The target was an SHSP domain-containing protein.

Target sequence: MNKKGDFHPFNLDELEKWMENYFLDPHSSYLDQITFRIDLYETEDNIIIEALLTGCTPQDVTVSLKDNDVIIKAVKKDDSASVPCSQPCMRTVILPFPVIHNNVSAAFSNEILEIYINKNMTGPGCNRDIIIKC

Starting minibinder sequence: SERDRAREDVMAYVAELYPLLPEERREAFLRAIHDHYAEVRRRDPGLYSRRYALFVARTIYERLSQ

Structure prediction before any mutation:
């Protein structure tokens, strides 16, 4: 089968070619520069999302769970513009599972937001805001 | 480049996991990875980390390996 819309088997070479053309392009760090940096890592018990929110206080930050999404909003103060930030800066971490079913906590310290998704403890299974512990 | 290195690391990891799945699940694995990465790129354009991508690949593998 070929390009005529018929079935085309998906293999490792095709995925790699796609990634060369569409994944991790040269502008991938642009959102870090205009919003805030995020990173994800793992410990034995947790998936941890870190956001560097320089110049923010906890009152400026919202963490929300929606299905598979962890949504981080931060209000950035830009005193040089005639218009205050009219929209929060937002980053979304899209997980390959519905994170609403996990126990999730958040802490803000030293301008770093850390979100802890517990691998072993269940949560209420609903879309919700996460209280940020200071 | 560091970005090319990250892409290579992700592909090497995916290629390591691929043969560990039953043959009938291998195409679904690659499609799920592609679909997830494409959705992330569409919805939050411009940022992926190596750790995030590796985490996604492993998590999808674990789901499909039961």
């Amino acid at each position: 089968m070929n390009k005529k819309g018929d079935f085309h088997p998906f293999n490792l070479d095709e995925l790699e070619k796609w990634m060369e053309n569409y994944f991790l392009d040269p502008h991938s760090s642009y959102l870090d520069q205009i919003t805030f940096r995020i990173d994800l890592y793992e410990t034995e018990d947790n998936i941890i999302i870190e956001a560097l929110l320089t110049g923010c206080t906890p009152q400026d930050v919202t963490v929300s769970l929606k299905d598979n999404d962890v949504i981080i909003k931060a209000v950035k103060k830009d005193d040089s513009a005639s218009v205050p930030c009219s929209q929060p800066c937002m980053r979304t971490v899209i997980l390959p599972f519905p994170v609403i079913h996990n126990n999730v906590s958040a802490a803000f310290s030293n301008e770093i937001l850390e979100i802890y998704i517990n691998k072993n403890m269940t949560g209420p299974g609903c879309n919700r805001d996460i209280i940020i512990k200071c | 480049s560091e970005r090319d290195r990250a892409r290579e690391d992700v592909m090497a990891y995916v290629a390591e996991l691929y043969p560990l799945l039953p043959e009938e699940r291998r195409e679904a694995f690659l499609r799920a990875i592609h679909d997830h990465y494409a959705e992330v790129r569409r919805r939050d354009p411009g940022l992926y980390s190596r750790r995030y991508a590796l985490f996604v690949a492993r998590t999808i593998y674990e789901r499909l390996s039961q």

All structures and all effects of mutations were computed by prediction, not measured.

## Variant 1: A38I, R41E, R58M

Binder A38 lay against target W18, R41 engaged target Y22 and D25, and R58 formed a salt bridge with target E42. After A38I, R41E and R58M, the binder was predicted to hold the target far more loosely than the starting design, which remained the template. I38 and M58 kept their neighbours, but E41 had no stable partner and both salt bridges disappeared. Removing positive charges beside acidic target residues was a plausible cause, although no mutation was isolated.

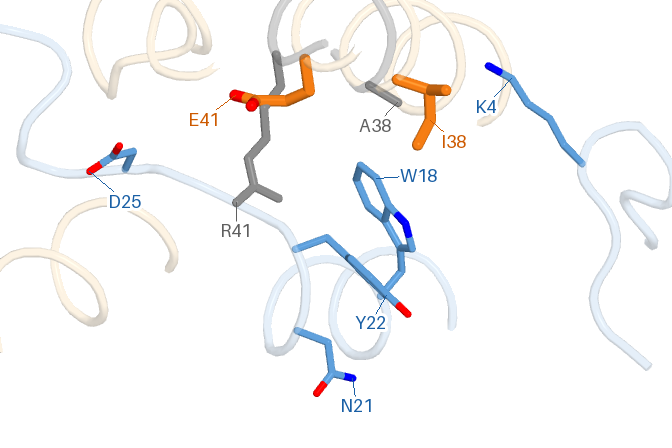
R41E and A38I (old side chains gray, new orange) with target W18, N21, Y22 and D25 (blue). Here and below, any dashes link polar atoms that lie close in one sampled model; only those that persist from model to model count as bonds in the text.

## Variant 2: Y52F

Binder Y52, in helix 3, touched target L40 and V93 and hydrogen-bonded to the I94 backbone. With Y52F, the modelled complex was more stable, and this variant became the template. F52 retained only the L40 contact, while binder I33 reached target L15 and binder G46 hydrogen-bonded to target R91. These shifts may have helped, as the local contacts did not explain the gain.

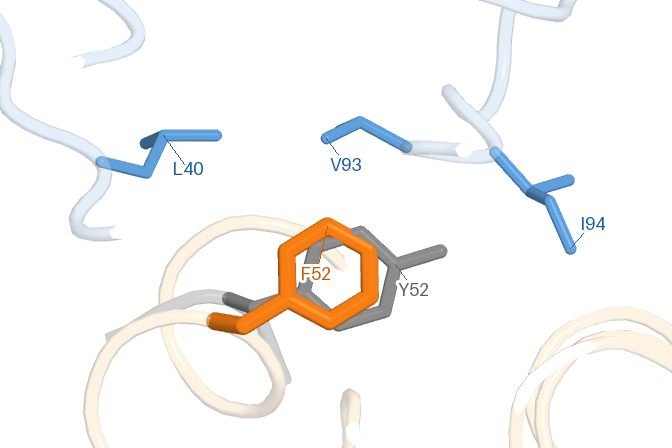
Y52F with target L40, V93 and I94.

## Variant 3: P45E

Binder P45, in the loop between helices 2 and 3, rested on target S28. Following P45E, predicted binding was about as strong as before, and the template was kept. E45 lay against target T92 and I94, perhaps offsetting the loop's lost bonds to target R91.

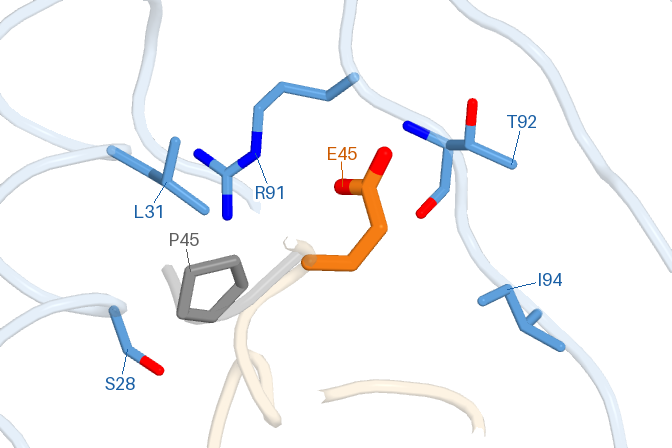
P45E with target S28, R91, T92 and I94.

## Variant 4: A15R

Binder A15, in helix 1, only grazed target L12. A15R was predicted to be roughly neutral for binding and was not retained. The arginine contacted L12 and formed salt bridges with target D13 and E16, which may have done little more than repay the cost of desolvating the charges.

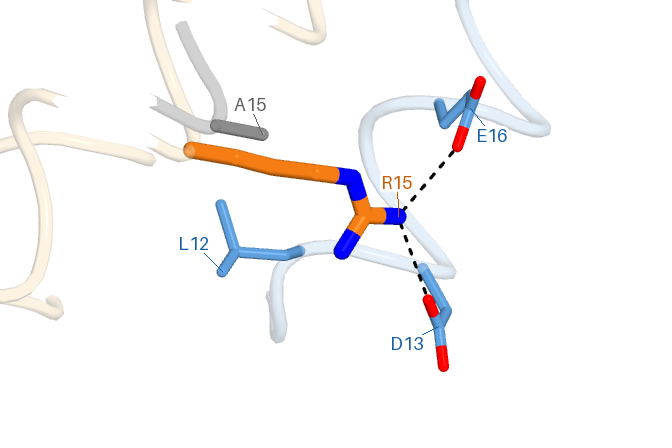
A15R with target L12, D13 and E16.

## Variant 5: R7N, I33V, Y37V

Binder R7 contacted target M19, E20 and F23; binder I33 touched target L15; and binder Y37 met target W18, M19 and F23. Introducing R7N, I33V and Y37V lowered predicted binding, so the template stood. N7 hydrogen-bonded to the M19 backbone but lacked arginine's salt bridge to E20, and both valines kept their partners. The smaller side chains probably covered the target helix less fully, though their effects could not be separated.

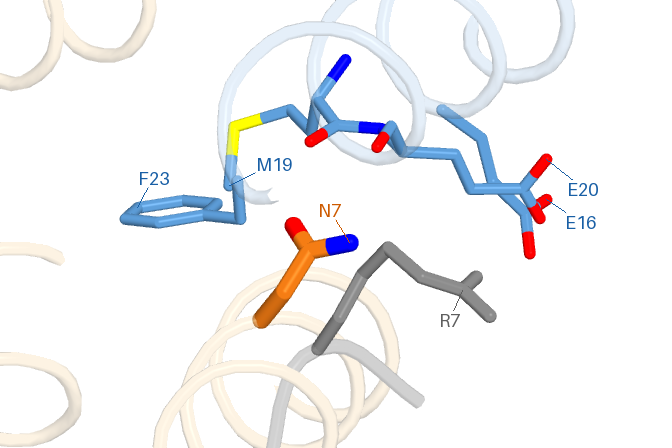
R7N with target E16, M19, E20 and F23.

## Variant 6: L30M

Binder L30, in helix 2, sat against target N11 and L12. After L30M, the binder was expected to hold on about as tightly as the template, which was kept. Methionine contacted target F10 and L15 instead, apparently an even exchange of packing.

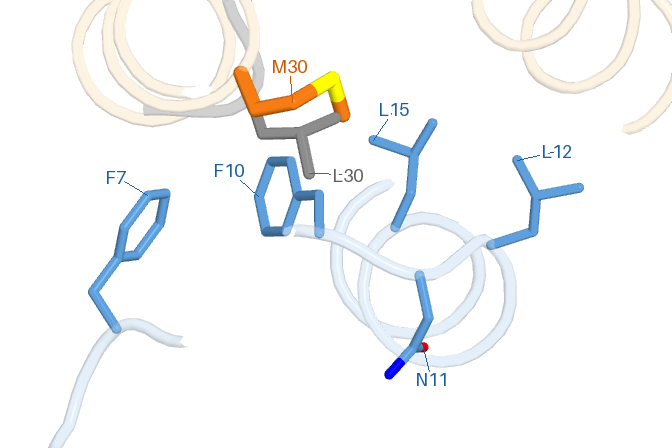
L30M with target F10, N11, L12 and L15.

## Variant 7: V40T

Binder V40, in helix 2, contacted target I94. With V40T, the computed complex was about as stable as before, and valine was retained. Threonine only brushed target Y22 and I94, suggesting that this small hydrophobic contact contributed little.

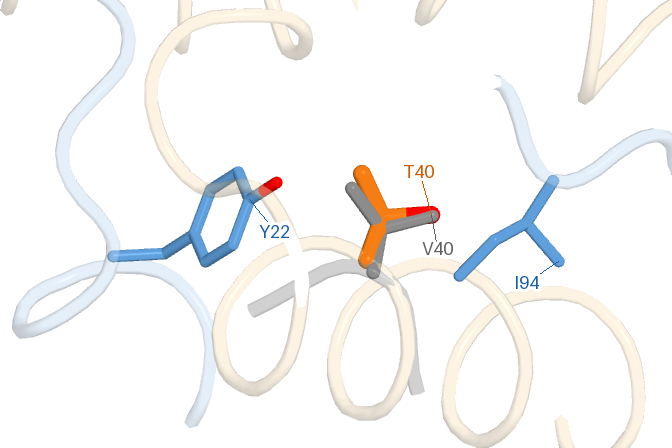
V40T with target Y22 and I94.

## Variant 8: H36F

Binder H36, in helix 2, hydrogen-bonded to the target I94 backbone and touched P96. Following H36F, predicted binding was far weaker, and the variant was dropped. Phenylalanine contacted target I94, L95 and P96 but could not form the hydrogen bond. The target strand probably needed a polar partner for its backbone more than additional packing.

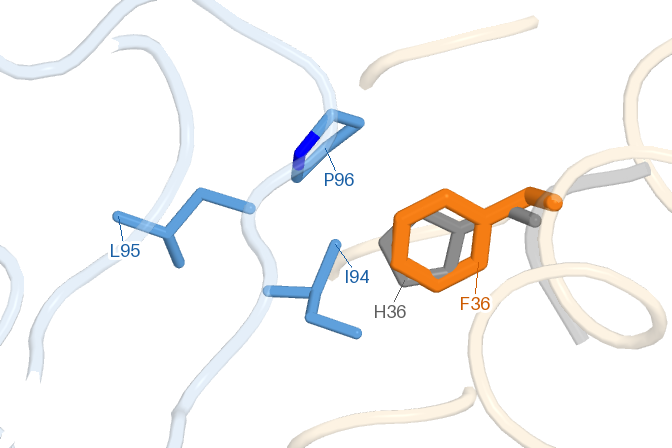
H36F with target I94, L95 and P96.

## Variant 9: G46Q

The backbone of binder loop residue G46 hydrogen-bonded to target R91. G46Q was predicted to be detrimental to binding and was not adopted. Glutamine touched target L31, and the hydrogen bond was lost. Because neutral variants had also lost that bond, glycine's small size or backbone freedom was the likelier requirement.

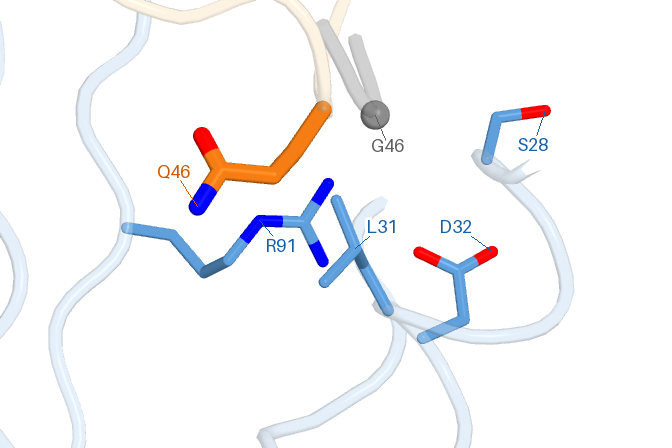
G46Q with target S28, L31, D32 and R91.

## Variant 10: R3M

Binder R3, early in helix 1, leaned on target P26. Introducing R3M left predicted binding essentially intact, and the template was unchanged. Methionine moved to target F23, consistent with a position that tolerated either long side chain.

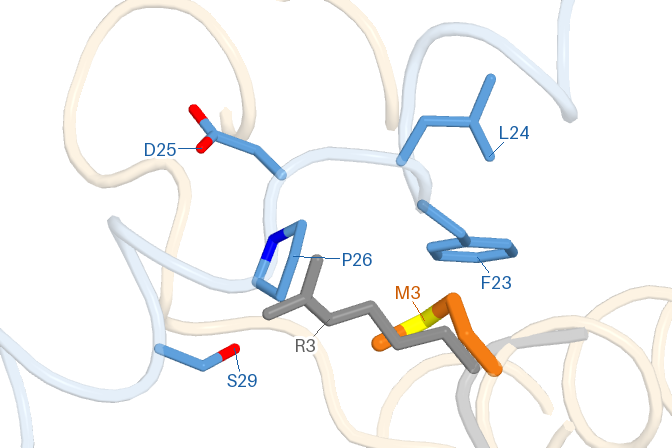
R3M with target F23, L24, D25 and P26.

## Variant 11: R7F

Binder R7, in helix 1, lay across target M19, E20 and F23, forming a salt bridge with E20. After R7F, the binder was predicted to hold the target more tightly, and this variant became the template. The ring kept all three neighbours and added target E16, while binder A6 reached target F23 and binder E2 paired with target R37. Broad aromatic packing on the target helix appeared to outweigh the lost E20 salt bridge.

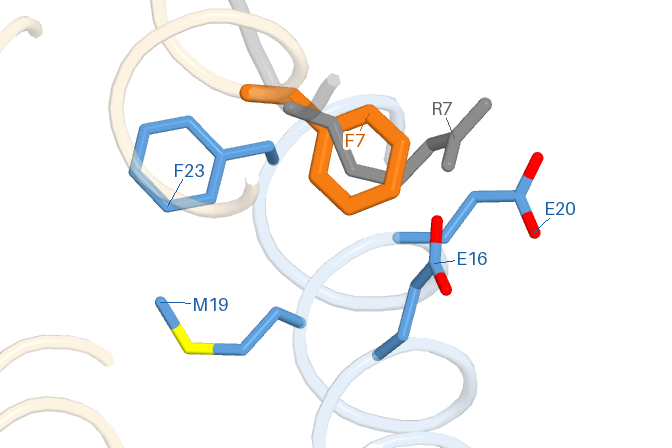
R7F with target E16, M19, E20 and F23.

## Variant 12: D4R, Y37F, F52Y

Binder D4 skimmed target L24; binder Y37 contacted target W18, M19, Y22 and F23; and binder F52 touched target L40 and V93. With D4R, Y37F and F52Y, the modelled complex was more stable, and all three mutations were carried forward. R4 formed a salt bridge with target E20, F37 kept all its partners except F23, and Y52 regained its hydrogen bond to the target I94 backbone. Better charge pairing or a less polar ring at position 37 may have helped. No single mutation could be credited, particularly as F52Y reversed a previously favorable change.

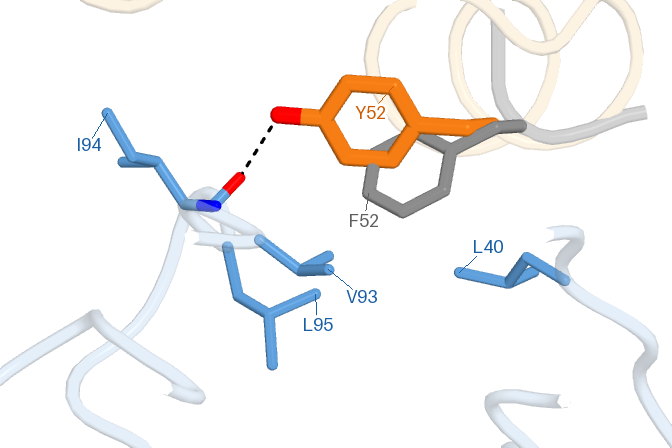
F52Y with target L40, V93, I94 and L95.

## Variant 13: R4K

Binder R4 paired with target E20 and rested on L24. R4K was predicted to be about neutral for binding, and arginine stayed. Lysine lost the salt bridge and scarcely reached L24, implying that neither contact was essential.

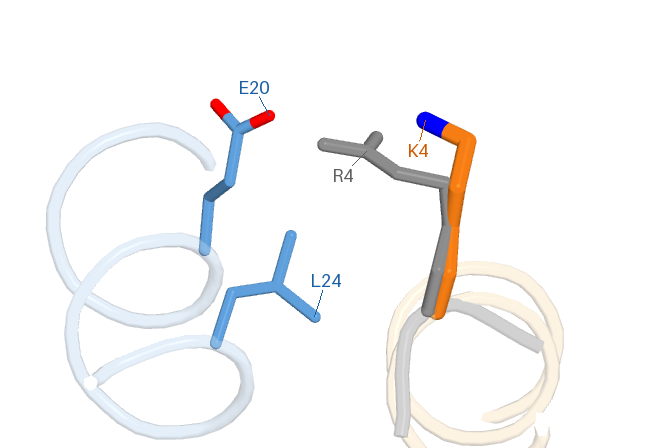
R4K with target E20 and L24.

## Variant 14: F37W

Binder F37, in helix 2, sat among target W18, M19 and Y22. Introducing F37W left predicted binding much the same, and the template was kept. Tryptophan added a contact with target F23, suggesting that the site had room for a larger ring but was adequately filled by phenylalanine.

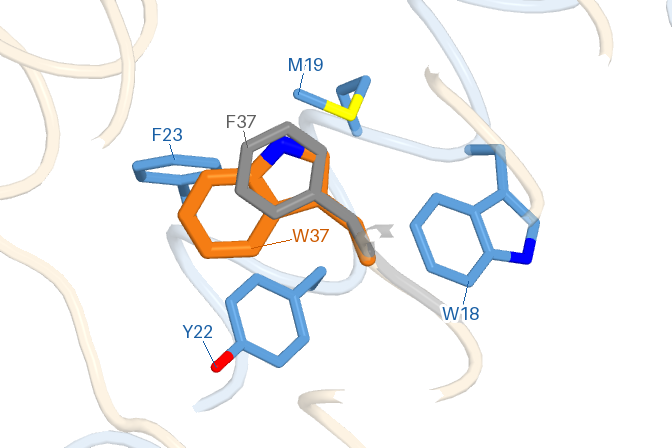
F37W with target W18, M19, Y22 and F23.

## Variant 15: E2Y, R41K, F55D

Binder E2 paired with target R37, and binder R41 engaged target N21 and Y22. Binder F55, in helix 3, contacted target L40, E42, I47, P96 and F97. After E2Y, R41K and F55D, the binder was expected to hold on far more loosely, and the variant was discarded. Y2 had no stable partner, whereas K41 kept Y22 and paired with target D25. D55 gave up the ring's packing and placed a negative charge near E42. This seemed the likeliest cause, although F55D was not tested alone.

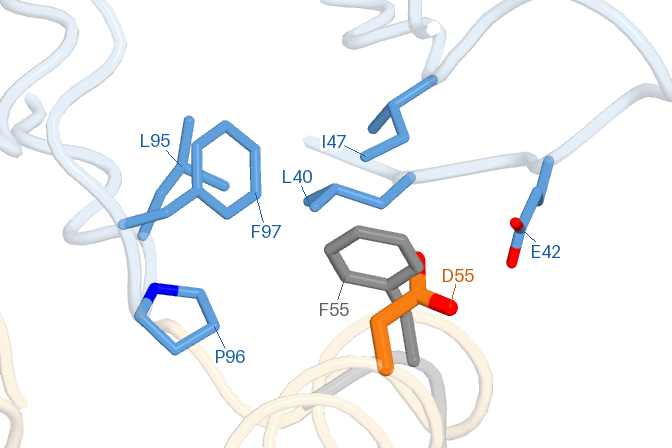
F55D with target L40, E42, I47, P96 and F97.

## Variant 16: F7I, H34I, F37L

Binder F7 covered target E16, M19, E20 and F23; binder H34 touched target F10 and W18; and binder F37 met target W18, M19 and Y22. Following F7I, H34I and F37L, computed binding was far weaker, and the template stood. I34 added target L15, but I7 retained only M19 and L37 only W18. Smaller aliphatic side chains probably could not span the surface covered by the three rings, though each mutation's share was unresolved.

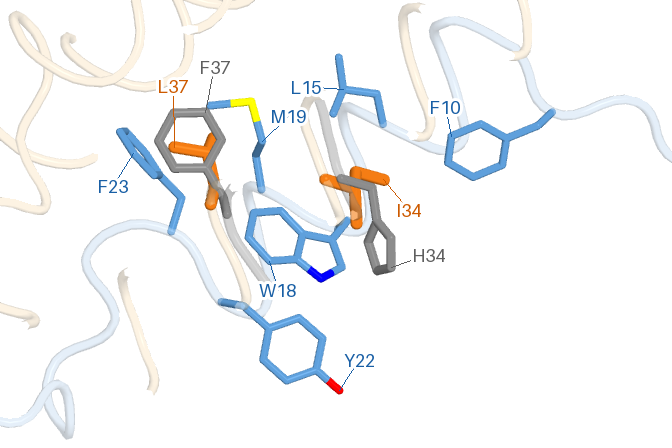
H34I and F37L with target F10, L15, W18, M19 and Y22.

## Variant 17: Y48T

Binder loop residue Y48 lay against target F23. With Y48T, the modelled complex was about as stable as before, and tyrosine was retained. Threonine contacted target Y22 and F23, so a large ring appeared unnecessary here.

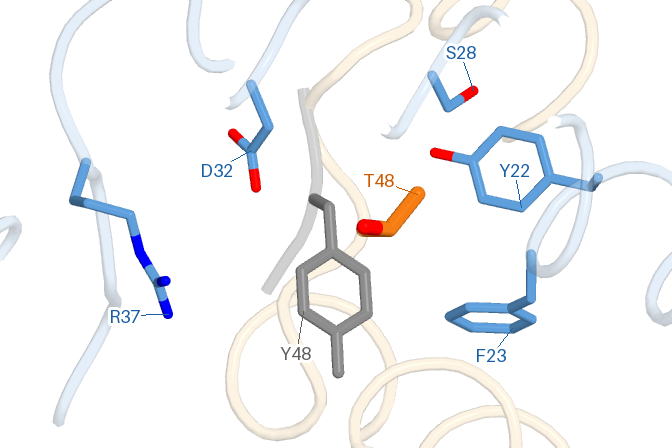
Y48T with target Y22, F23 and S28.

## Final design and target preferences

The best design was variant 12, which differed from the start by D4R, R7F and Y37F and was predicted to bind far more strongly.

Final sequence: SERRRAFEDVMAYVAELYPLLPEERREAFLRAIHDHFAEVRRRDPGLYSRRYALFVARTIYERLSQ

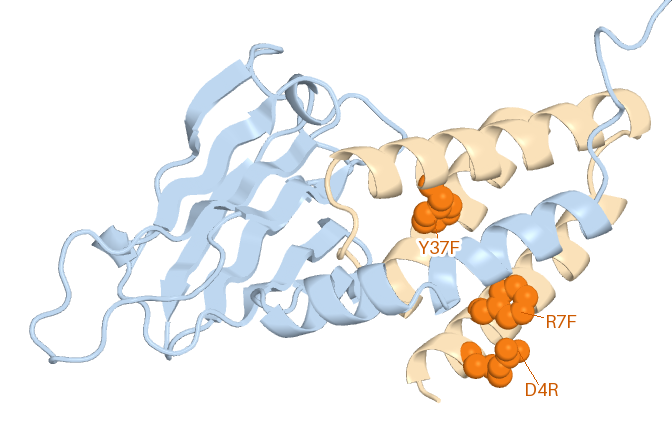
The final complex, with the target pale blue, the binder pale orange and side chains differing from the start as orange spheres.

The predictions favored aromatic side chains at binder positions 7 and 37, against the target helix bearing W18, M19, Y22 and F23. A single mutation supported phenylalanine at 7, whereas the case against smaller residues at 37 came from combined mutations. Along the target strands, the predictions favored a hydrogen-bonding histidine at binder position 36, glycine at 46 and, less certainly, a large hydrophobic residue at 55. Both phenylalanine and tyrosine at 52 occurred in improved variants.

Binder positions 3, 4, 15, 30, 40, 45 and 48 tolerated the substitutions tried, and extra salt bridges did not reliably help. The predictions argued against removing the hydrogen bond at 36 or enlarging 46, and probably against shrinking the rings at 7 and 37 or placing acidic residues at 41 and 55, near target D25 and E42.